# Nanobody substitutions against a PhnA domain protein

The target is the PhnA protein N-terminal proteobacterial domain-containing protein from Gammaproteobacteria.

Target sequence: MSRGYDRHMERHHGLSLFGKDLVRRSGAHCELCDAQGVKLSIFEVPPVPNDPMLEHCVMICDICSEQINKPKSRDANHWRCLNGSVWSSEPAVKVLAIAMLQKIAEQESWAAELLEQVYLEPEESEWLAKVELP

Starting nanobody, numbered sequentially along the chain: QVQLQESGGGLVQAGGSLRLSCTYSGQIYSIILLGWFRQAPGKERETVATIGRRSGRTQYADAVKGRFTISRDNAKDTVYLEMNSLKPEDTAVYYCASAGIGTPSGRLTNWGQGTQVTVSS

Modelled complex:
């Protein structure tokens, strides 16, 4: 087998093993907007590690995924949910939420004010500096 | 990282005015707070004024209220300190500094090299 194929298969297997833990952790809710009763998918917070790590994974709904990945269609009103998720006890959720808050804060005064209040542990700050969102 | 560069310092007579500028570059989106700080010889560095990069909210030390104005121009990535009614006790090295996202209040993570302000009687 080629190295690319072996890594792909191992990576996919590793991510699939996290699903039960992530559902338990999230309570089957989107970890950004708290939506329930919706399809949830694993989102890996950049920079994505070579070997999948549960600590880099966040469960998010399709709406939040689209709101992250399609900046031209972003809805600041949807992202009001960041008032909750930036306080998450899960570093990956917190870092992702604050990274998204940075984008919203470019135009929204409520987001700019919230961004001045958040606190990050040193490791979380280093991680946030490396997150690149579209 | 964030780089900060001060300019506009110099010698001015008491009662005069001076405008300091600080340009910032690098990871500027991480900046939430910018400020001016000063250190006179043999004294601890002290806060002069701060401004939220996005919010524009300002705070001033009591010693400079009514005389100094901090402002920013986000289009030019520049923060200013307009100093009026200068006194000899304002003589110091003035530093520009910034705080990043998630830092505790009062913890500044990046500093400029400073610009000398000297106020003569």
């Amino acid at each position: 087998m080629s190295r690319g194929y072996d890594r792909h298969m191992e990576r996919h297997h590793g991510l699939s093993l996290f699903g039960k833990d992530l559902v338990r952790r999230s309570g089957a809710h989107c970890e950004l907007c708290d939506a329930q009763g919706v399809k949830l998918s694993i989102f890996e917070v950049p920079p994505v590690p070579n070997d999948p790590m549960l600590e880099h994974c966040v469960m998010i709904c399709d709406i939040c995924s689209e709101q992250i990945n399609k900046p031209k269609s972003r809805d600041a009103n949807h992202w009001r949910c960041l008032n909750g998720s930036v306080w998450s006890s899960e570093p990956a959720v917190k870092v992702l939420a604050i990274a998204m808050l940075q984008k919203i804060a470019e135009q929204e005064s409520w987001a700019a004010e919230l961004l001045e209040q958040v606190y990050l542990e040193p490791e979380e700050s280093e991680w946030l500096a490396k997150v690149e969102l579209p | 990282q964030v780089q900060l560069q001060e300019s506009g310092g110099g010698l001015v007579q008491a009662g005069g005015s001076l405008r300091l500028s600080c340009t910032y570059s690098g990871q500027i989106y991480s900046i939430i707070l910018l400020g001016w700080f000063r250190q006179a010889p043999g004294k601890e560095r002290e806060t002069v004024a701060t401004i939220g990069r996005r919010s524009g909210r300002t705070q001033y030390a009591d010693a400079v209220k009514g005389r100094f104005t901090i402002s920013r121009d986000n289009a030019k990535d520049t923060v200013y300190l307009e100093m009026n009614s200068l006194k000899p006790e304002d003589t110091a090295v003035y530093y520009c500094a910034s705080a990043g996202i998630g830092t505790p209040s009062g913890r500044l993570t990046n500093w400029g090299q400073g610009t000398q302000v000297t106020v003569s009687s």

All structures and binding effects here are computational predictions, not experimental measurements.

## The nanobody's binding loops

Problem: What happens on changing the nanobody's arginine 57 to tyrosine, in CDR2?

Solution: Predicted affinity falls. An aromatic ring replaces a positive charge, but neither version has a reliable placement on the target, so contacts cannot say why. The starting design remains the baseline.

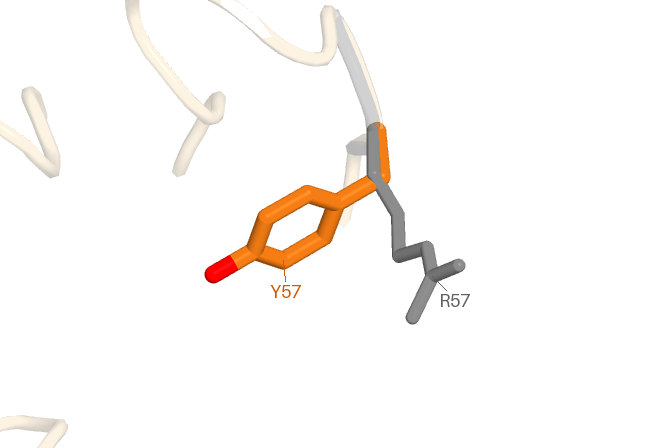
Arginine 57 to tyrosine, with the old binder overlaid on the new pose: old side chains are gray, new ones orange and target residues blue, though none is near enough to draw here. Each close-up shows one of several predicted models, with close polar atoms joined by dashes; some don't hold up in repeat predictions, and the text doesn't count them.

Problem: How does CDR3 respond to glycine 100 to asparagine with glycine 102 to isoleucine?

Solution: Predicted binding is weaker, and the baseline stays. Replacing two glycines should restrict the loop, but there is still no dependable binding geometry to interpret.

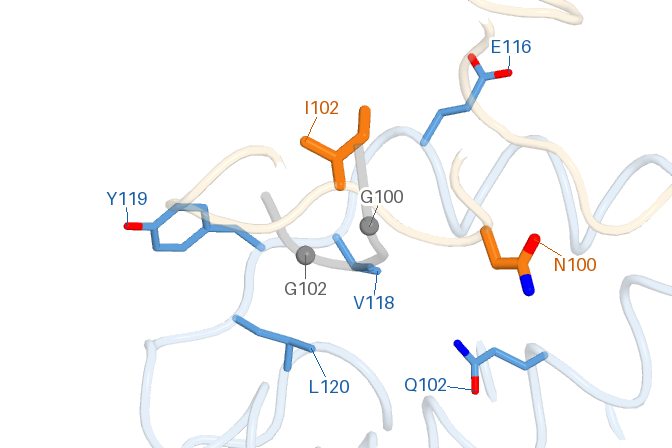
Glycine 100 to asparagine and glycine 102 to isoleucine, with target Gln102, Glu116 and Val118 through Leu120.

Problem: What about tyrosine 29 to phenylalanine in CDR1, plus alanine 99 to proline, isoleucine 101 to tryptophan and glycine 102 to serine in CDR3?

Solution: This set is expected to hurt and is dropped. CDR1 loses a hydroxyl while CDR3 gains bulk and rigidity. The nanobody's position remains uncertain, leaving the result unexplained.

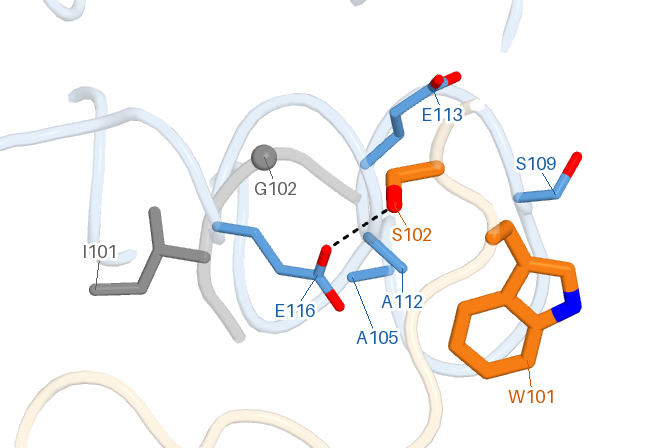
Isoleucine 101 to tryptophan and glycine 102 to serine, with the old binder overlaid on the new pose near target Ser109, Ala112 and Glu116.

Problem: What comes of pairing tyrosine 29 to asparagine with glycine 100 to asparagine?

Solution: Predicted affinity rises sharply, making this the baseline. The nanobody now has a defined site, where its Asn29 forms a backbone hydrogen bond to target Gln102. Its Asn100 has no consistent partner and may instead shape CDR3. Neither substitution is tested alone, so the credit belongs to the pair.

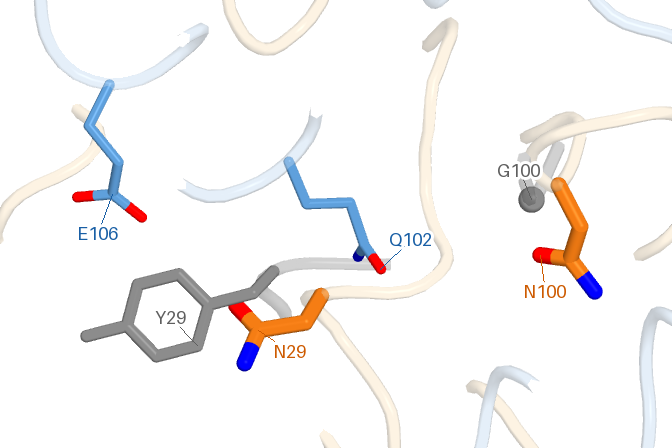
Tyrosine 29 to asparagine and glycine 100 to asparagine, with target Gln102 and Glu106.

## Around the target's Val118 to Glu121 loop

Problem: On this baseline, what does glycine 102 to isoleucine do alone?

Solution: It is predicted to destabilize the complex severely and is not kept. Nanobody Gly102 shares a main-chain hydrogen bond with target Leu120, whereas the isoleucine design cannot be placed reliably. A branched side chain may be hard to accommodate in this version of CDR3.

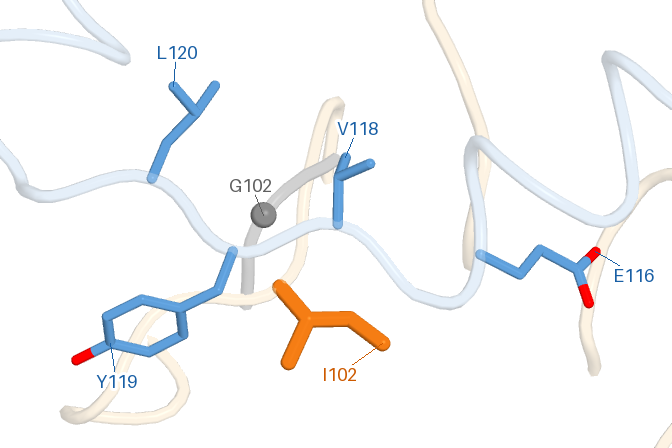
Glycine 102 to isoleucine, with target Glu116, Val118, Tyr119 and Leu120.

Problem: What if glycine 52 to lysine, in CDR2, accompanies glycine 102 to isoleucine?

Solution: Predicted binding is far weaker than the baseline's. Nanobody Gly52 only grazes target Glu116. Lysine could in principle reach that acidic side chain, but no credible arrangement emerges, and the pair is set aside.

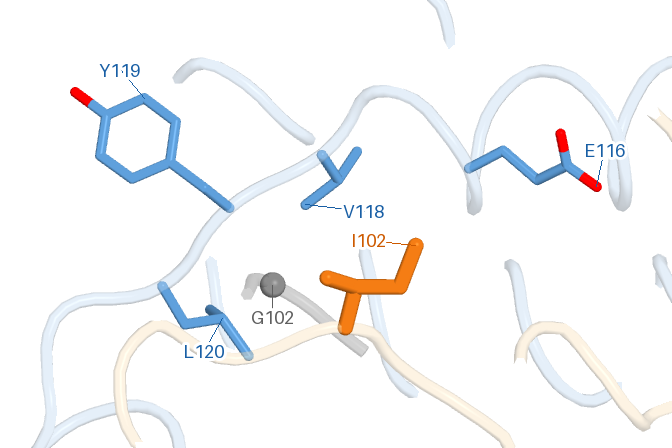
Glycine 102 to isoleucine in the paired design, with target Glu116 and Val118 through Leu120.

Problem: How does CDR3 take asparagine 100 to aspartate, isoleucine 101 to tyrosine, glycine 102 to serine and threonine 109 to phenylalanine?

Solution: Predicted affinity falls steeply, so the baseline holds. Nanobody Ile101 rests against target Gln102 and Leu115, while nanobody Asn100 and Thr109 lack regular partners. The new design has no clear placement. A larger, more polar residue at 101 might disturb packing, but any of the four could be responsible.

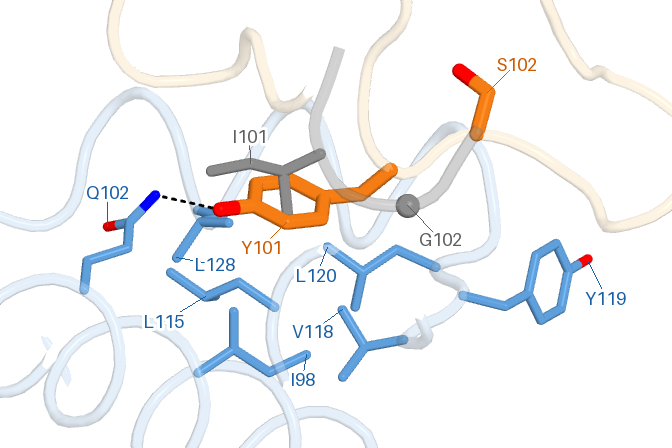
Isoleucine 101 to tyrosine and glycine 102 to serine, with target Gln102, Leu115 and Leu120.

Problem: What follows from glycine 102 to proline and threonine 103 to tryptophan?

Solution: The pair is expected to hurt badly and is discarded. The binding geometry becomes uncertain. Proline lacks an amide hydrogen and constrains the backbone, which could disrupt the bond to target Leu120. Tryptophan adds considerable bulk where nanobody Thr103 just brushes target Val118.

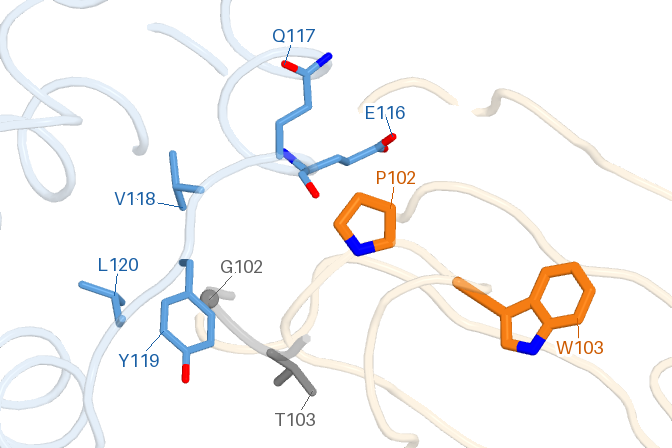
Glycine 102 to proline and threonine 103 to tryptophan, overlaid on the earlier pose beside target Glu116 through Leu120.

Problem: What about asparagine 29 to serine, alanine 99 to glycine, isoleucine 101 to phenylalanine and proline 104 to leucine?

Solution: Predicted binding is much weaker, and the baseline is unchanged. Three contacting nanobody residues change together: Asn29, Ile101 and Pro104, which lies against target Tyr119. With no trustworthy complex afterward, the cause stays unresolved.

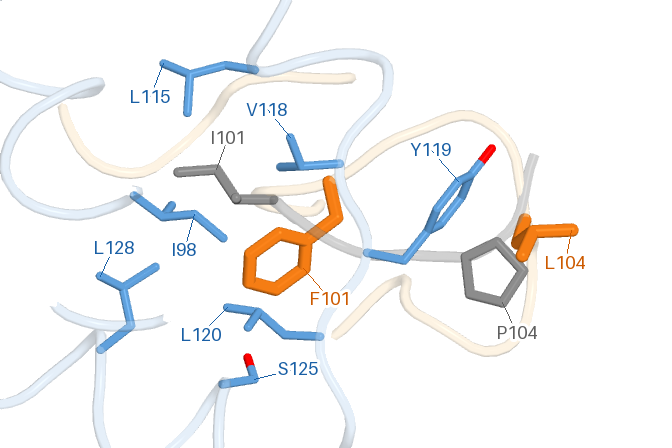
Isoleucine 101 to phenylalanine and proline 104 to leucine, with target Leu115, Tyr119, Leu120 and Leu128.

Problem: What results from glycine 52 to lysine, glycine 102 to isoleucine, proline 104 to methionine and serine 105 to glutamate?

Solution: Predicted binding is stronger, and all four enter the baseline. Nanobody Lys52 lies along target Glu116, hydrogen bonding to its backbone and to target Tyr119. Nanobody Ile102 keeps the main-chain bond to target Leu120 and adds packing against Glu116 and Tyr119.

Nanobody Met104 retains proline's contact with target Tyr119, reaches Glu121 and forms its own main-chain bond with Leu120. Nanobody Glu105 meets target Pro122, where serine had no lasting contact.

The nanobody also shifts. Its Arg54 and Ser55 gain backbone hydrogen bonds to target Glu116, and Arg54 trades target Leu115 for Ala112. Its Asn29 and Ile101 lose their contacts with target Gln102.

Lys52 and Ile102 were unfavorable as a pair, so the change at 104, 105 or both makes the difference. Perhaps removing proline frees the backbone to pair with the target loop.

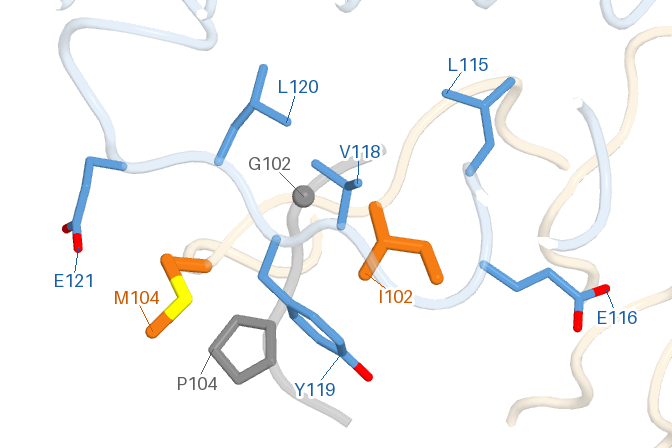
Glycine 102 to isoleucine and proline 104 to methionine, with target Glu116, Tyr119, Leu120 and Glu121.

## The target's flanking helices and the interface rim

Problem: What is the effect of serine 55 to glutamine in CDR2?

Solution: Predicted affinity falls a long way, so serine stays. Nanobody Ser55 hydrogen bonds to target Glu116 through both backbone and side chain, while the glutamine design finds no convincing fit. Glutamine can hydrogen bond too, so serine's short reach may be what suits this spot.

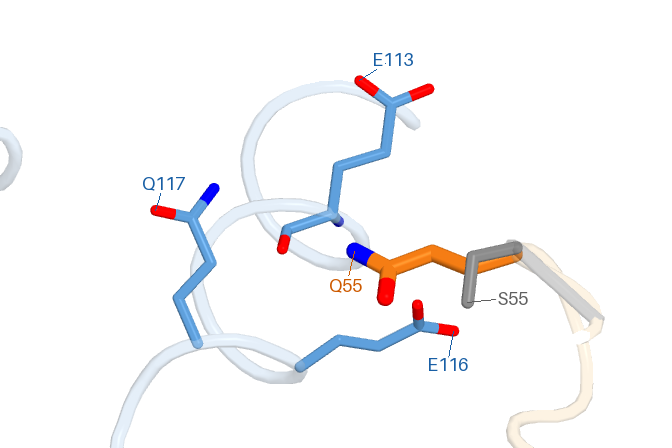
Serine 55 to glutamine, overlaid on the earlier pose with target Glu113, Glu116 and Gln117.

Problem: How does isoleucine 101 to arginine fare in CDR3?

Solution: It is predicted to destabilize the complex greatly. Nanobody Ile101 now nestles against target Leu120 and Leu128, and arginine leaves the docking uncertain. Burying a charge between leucines is probably costly. Isoleucine is retained.

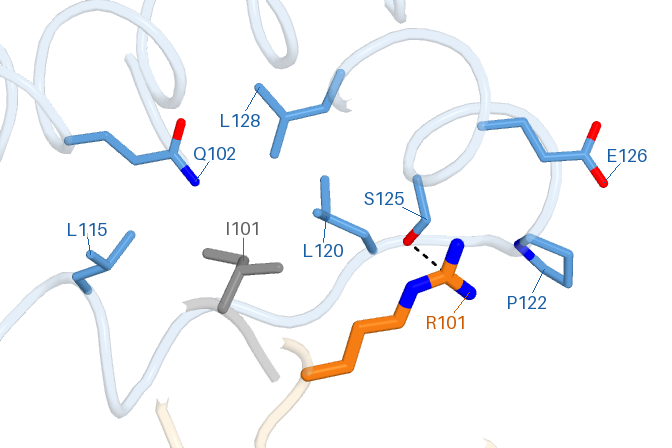
Isoleucine 101 to arginine, with target Leu115, Leu120 and Leu128.

Problem: What happens with lysine 52 to tryptophan, serine 55 to alanine, isoleucine 101 to methionine and methionine 104 to histidine?

Solution: Much weaker binding is predicted, and the baseline stands. The design has no well-defined position. It removes the amine and hydroxyl facing target Glu116 and alters side chains touching target Tyr119 and Leu120, so several losses may add up.

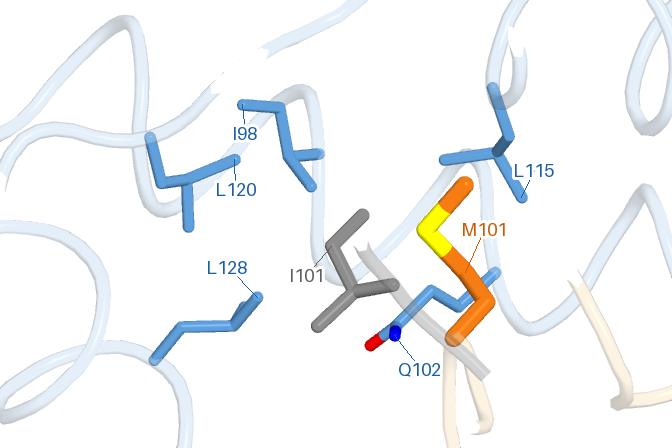
Isoleucine 101 to methionine, overlaid on the earlier pose with target Leu115, Leu120 and Leu128.

Problem: What does leucine 108 to methionine do in CDR3?

Solution: It is expected to help and joins the baseline. Neither side chain touches the target consistently, so contacts do not explain the gain. The more flexible methionine might help the loop settle.

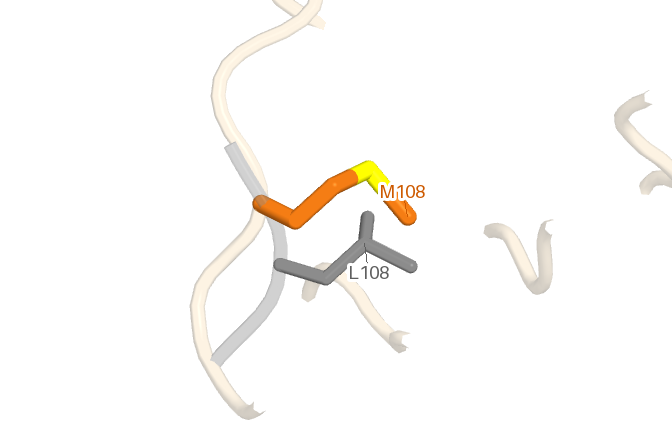
Leucine 108 to methionine, with no target residue near enough to draw.

Problem: What about asparagine 29 to serine, isoleucine 101 to tryptophan, methionine 104 to proline and glutamate 105 to aspartate?

Solution: Predicted affinity falls, and none is kept. Nanobody Trp101 still meets target Leu120 and Leu128 and adds Ser125 and Ala129. Nanobody Pro104 keeps target Tyr119 but loses Glu121 and the main-chain bond to Leu120, consistent with proline's missing amide hydrogen.

The nanobody's shorter Asp105 scarcely reaches target Pro122, and its residue 29 only skims target Glu106 either way. The losses plausibly outweigh tryptophan's extra packing.

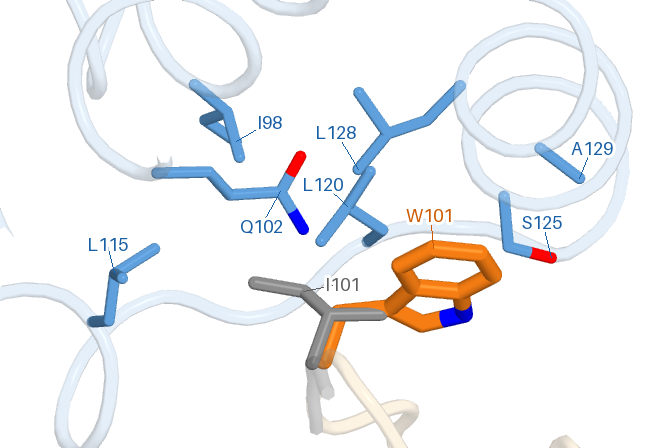
Isoleucine 101 to tryptophan, with target Leu120, Ser125, Leu128 and Ala129.

Problem: What comes of serine 55 to lysine in CDR2 with arginine 107 to histidine in CDR3?

Solution: Predicted binding is weaker, leaving the baseline in place. Nanobody Lys55 contacts target Glu113 and keeps the backbone bond to Glu116, but serine's side-chain bond is gone. Histidine, usually uncharged, gives up Arg107's salt bridge with target Glu126. A new hydrogen bond from nanobody Asn29 to the backbone of target Glu106 apparently does not compensate.

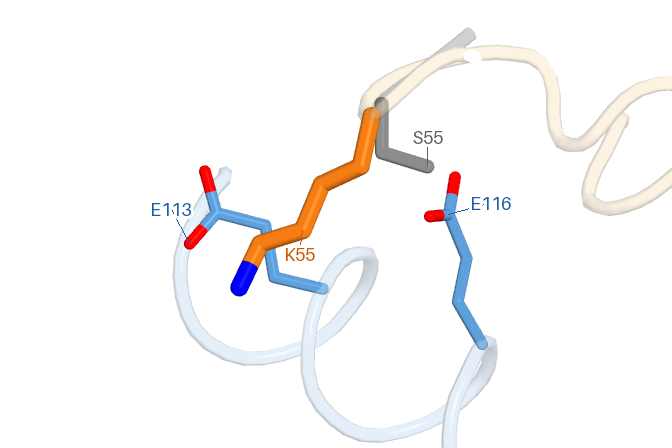
Serine 55 to lysine, with target Glu113 and Glu116.

## The whole interface

The best design carries Asn29, Lys52, Asn100, Ile102, Met104, Glu105 and Met108. Its predicted binding is far stronger than the starting nanobody's, although confidence in the modelled interface is only moderate.

Final sequence: QVQLQESGGGLVQAGGSLRLSCTYSGQINSIILLGWFRQAPGKERETVATIKRRSGRTQYADAVKGRFTISRDNAKDTVYLEMNSLKPEDTAVYYCASANIITMEGRMTNWGQGTQVTVSS

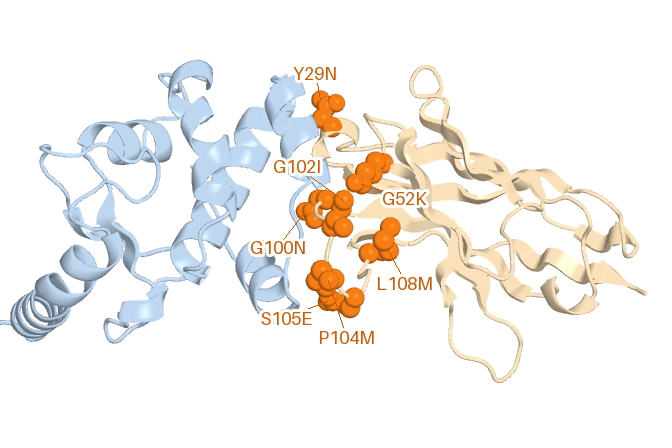
The final complex, with the target pale blue, the nanobody pale orange and side chains that differ from the start as orange spheres.

The predictions favor a CDR3 that pairs its backbone with target Leu120 through positions 102 and 104. Isoleucine and methionine there add packing against target Glu116, Tyr119 and Glu121, though Ile102 is favored only in combination with other substitutions. Nearby, the models prefer hydrophobic Ile101 against target Leu120 and Leu128, a long Glu105 reaching target Pro122, and positive Arg107 opposite target Glu126.

In CDR2, they favor a long lysine at 52 and a small, hydrogen-bonding serine at 55, both engaging target Glu116. The nanobody's asparagine pair and Met108 are also expected to help, perhaps indirectly.

The predictions argue against arginine at 101 and glutamine at 55. Less directly, from combined substitutions, they also discourage proline at 102 or 104 and giving up the salt bridge at 107.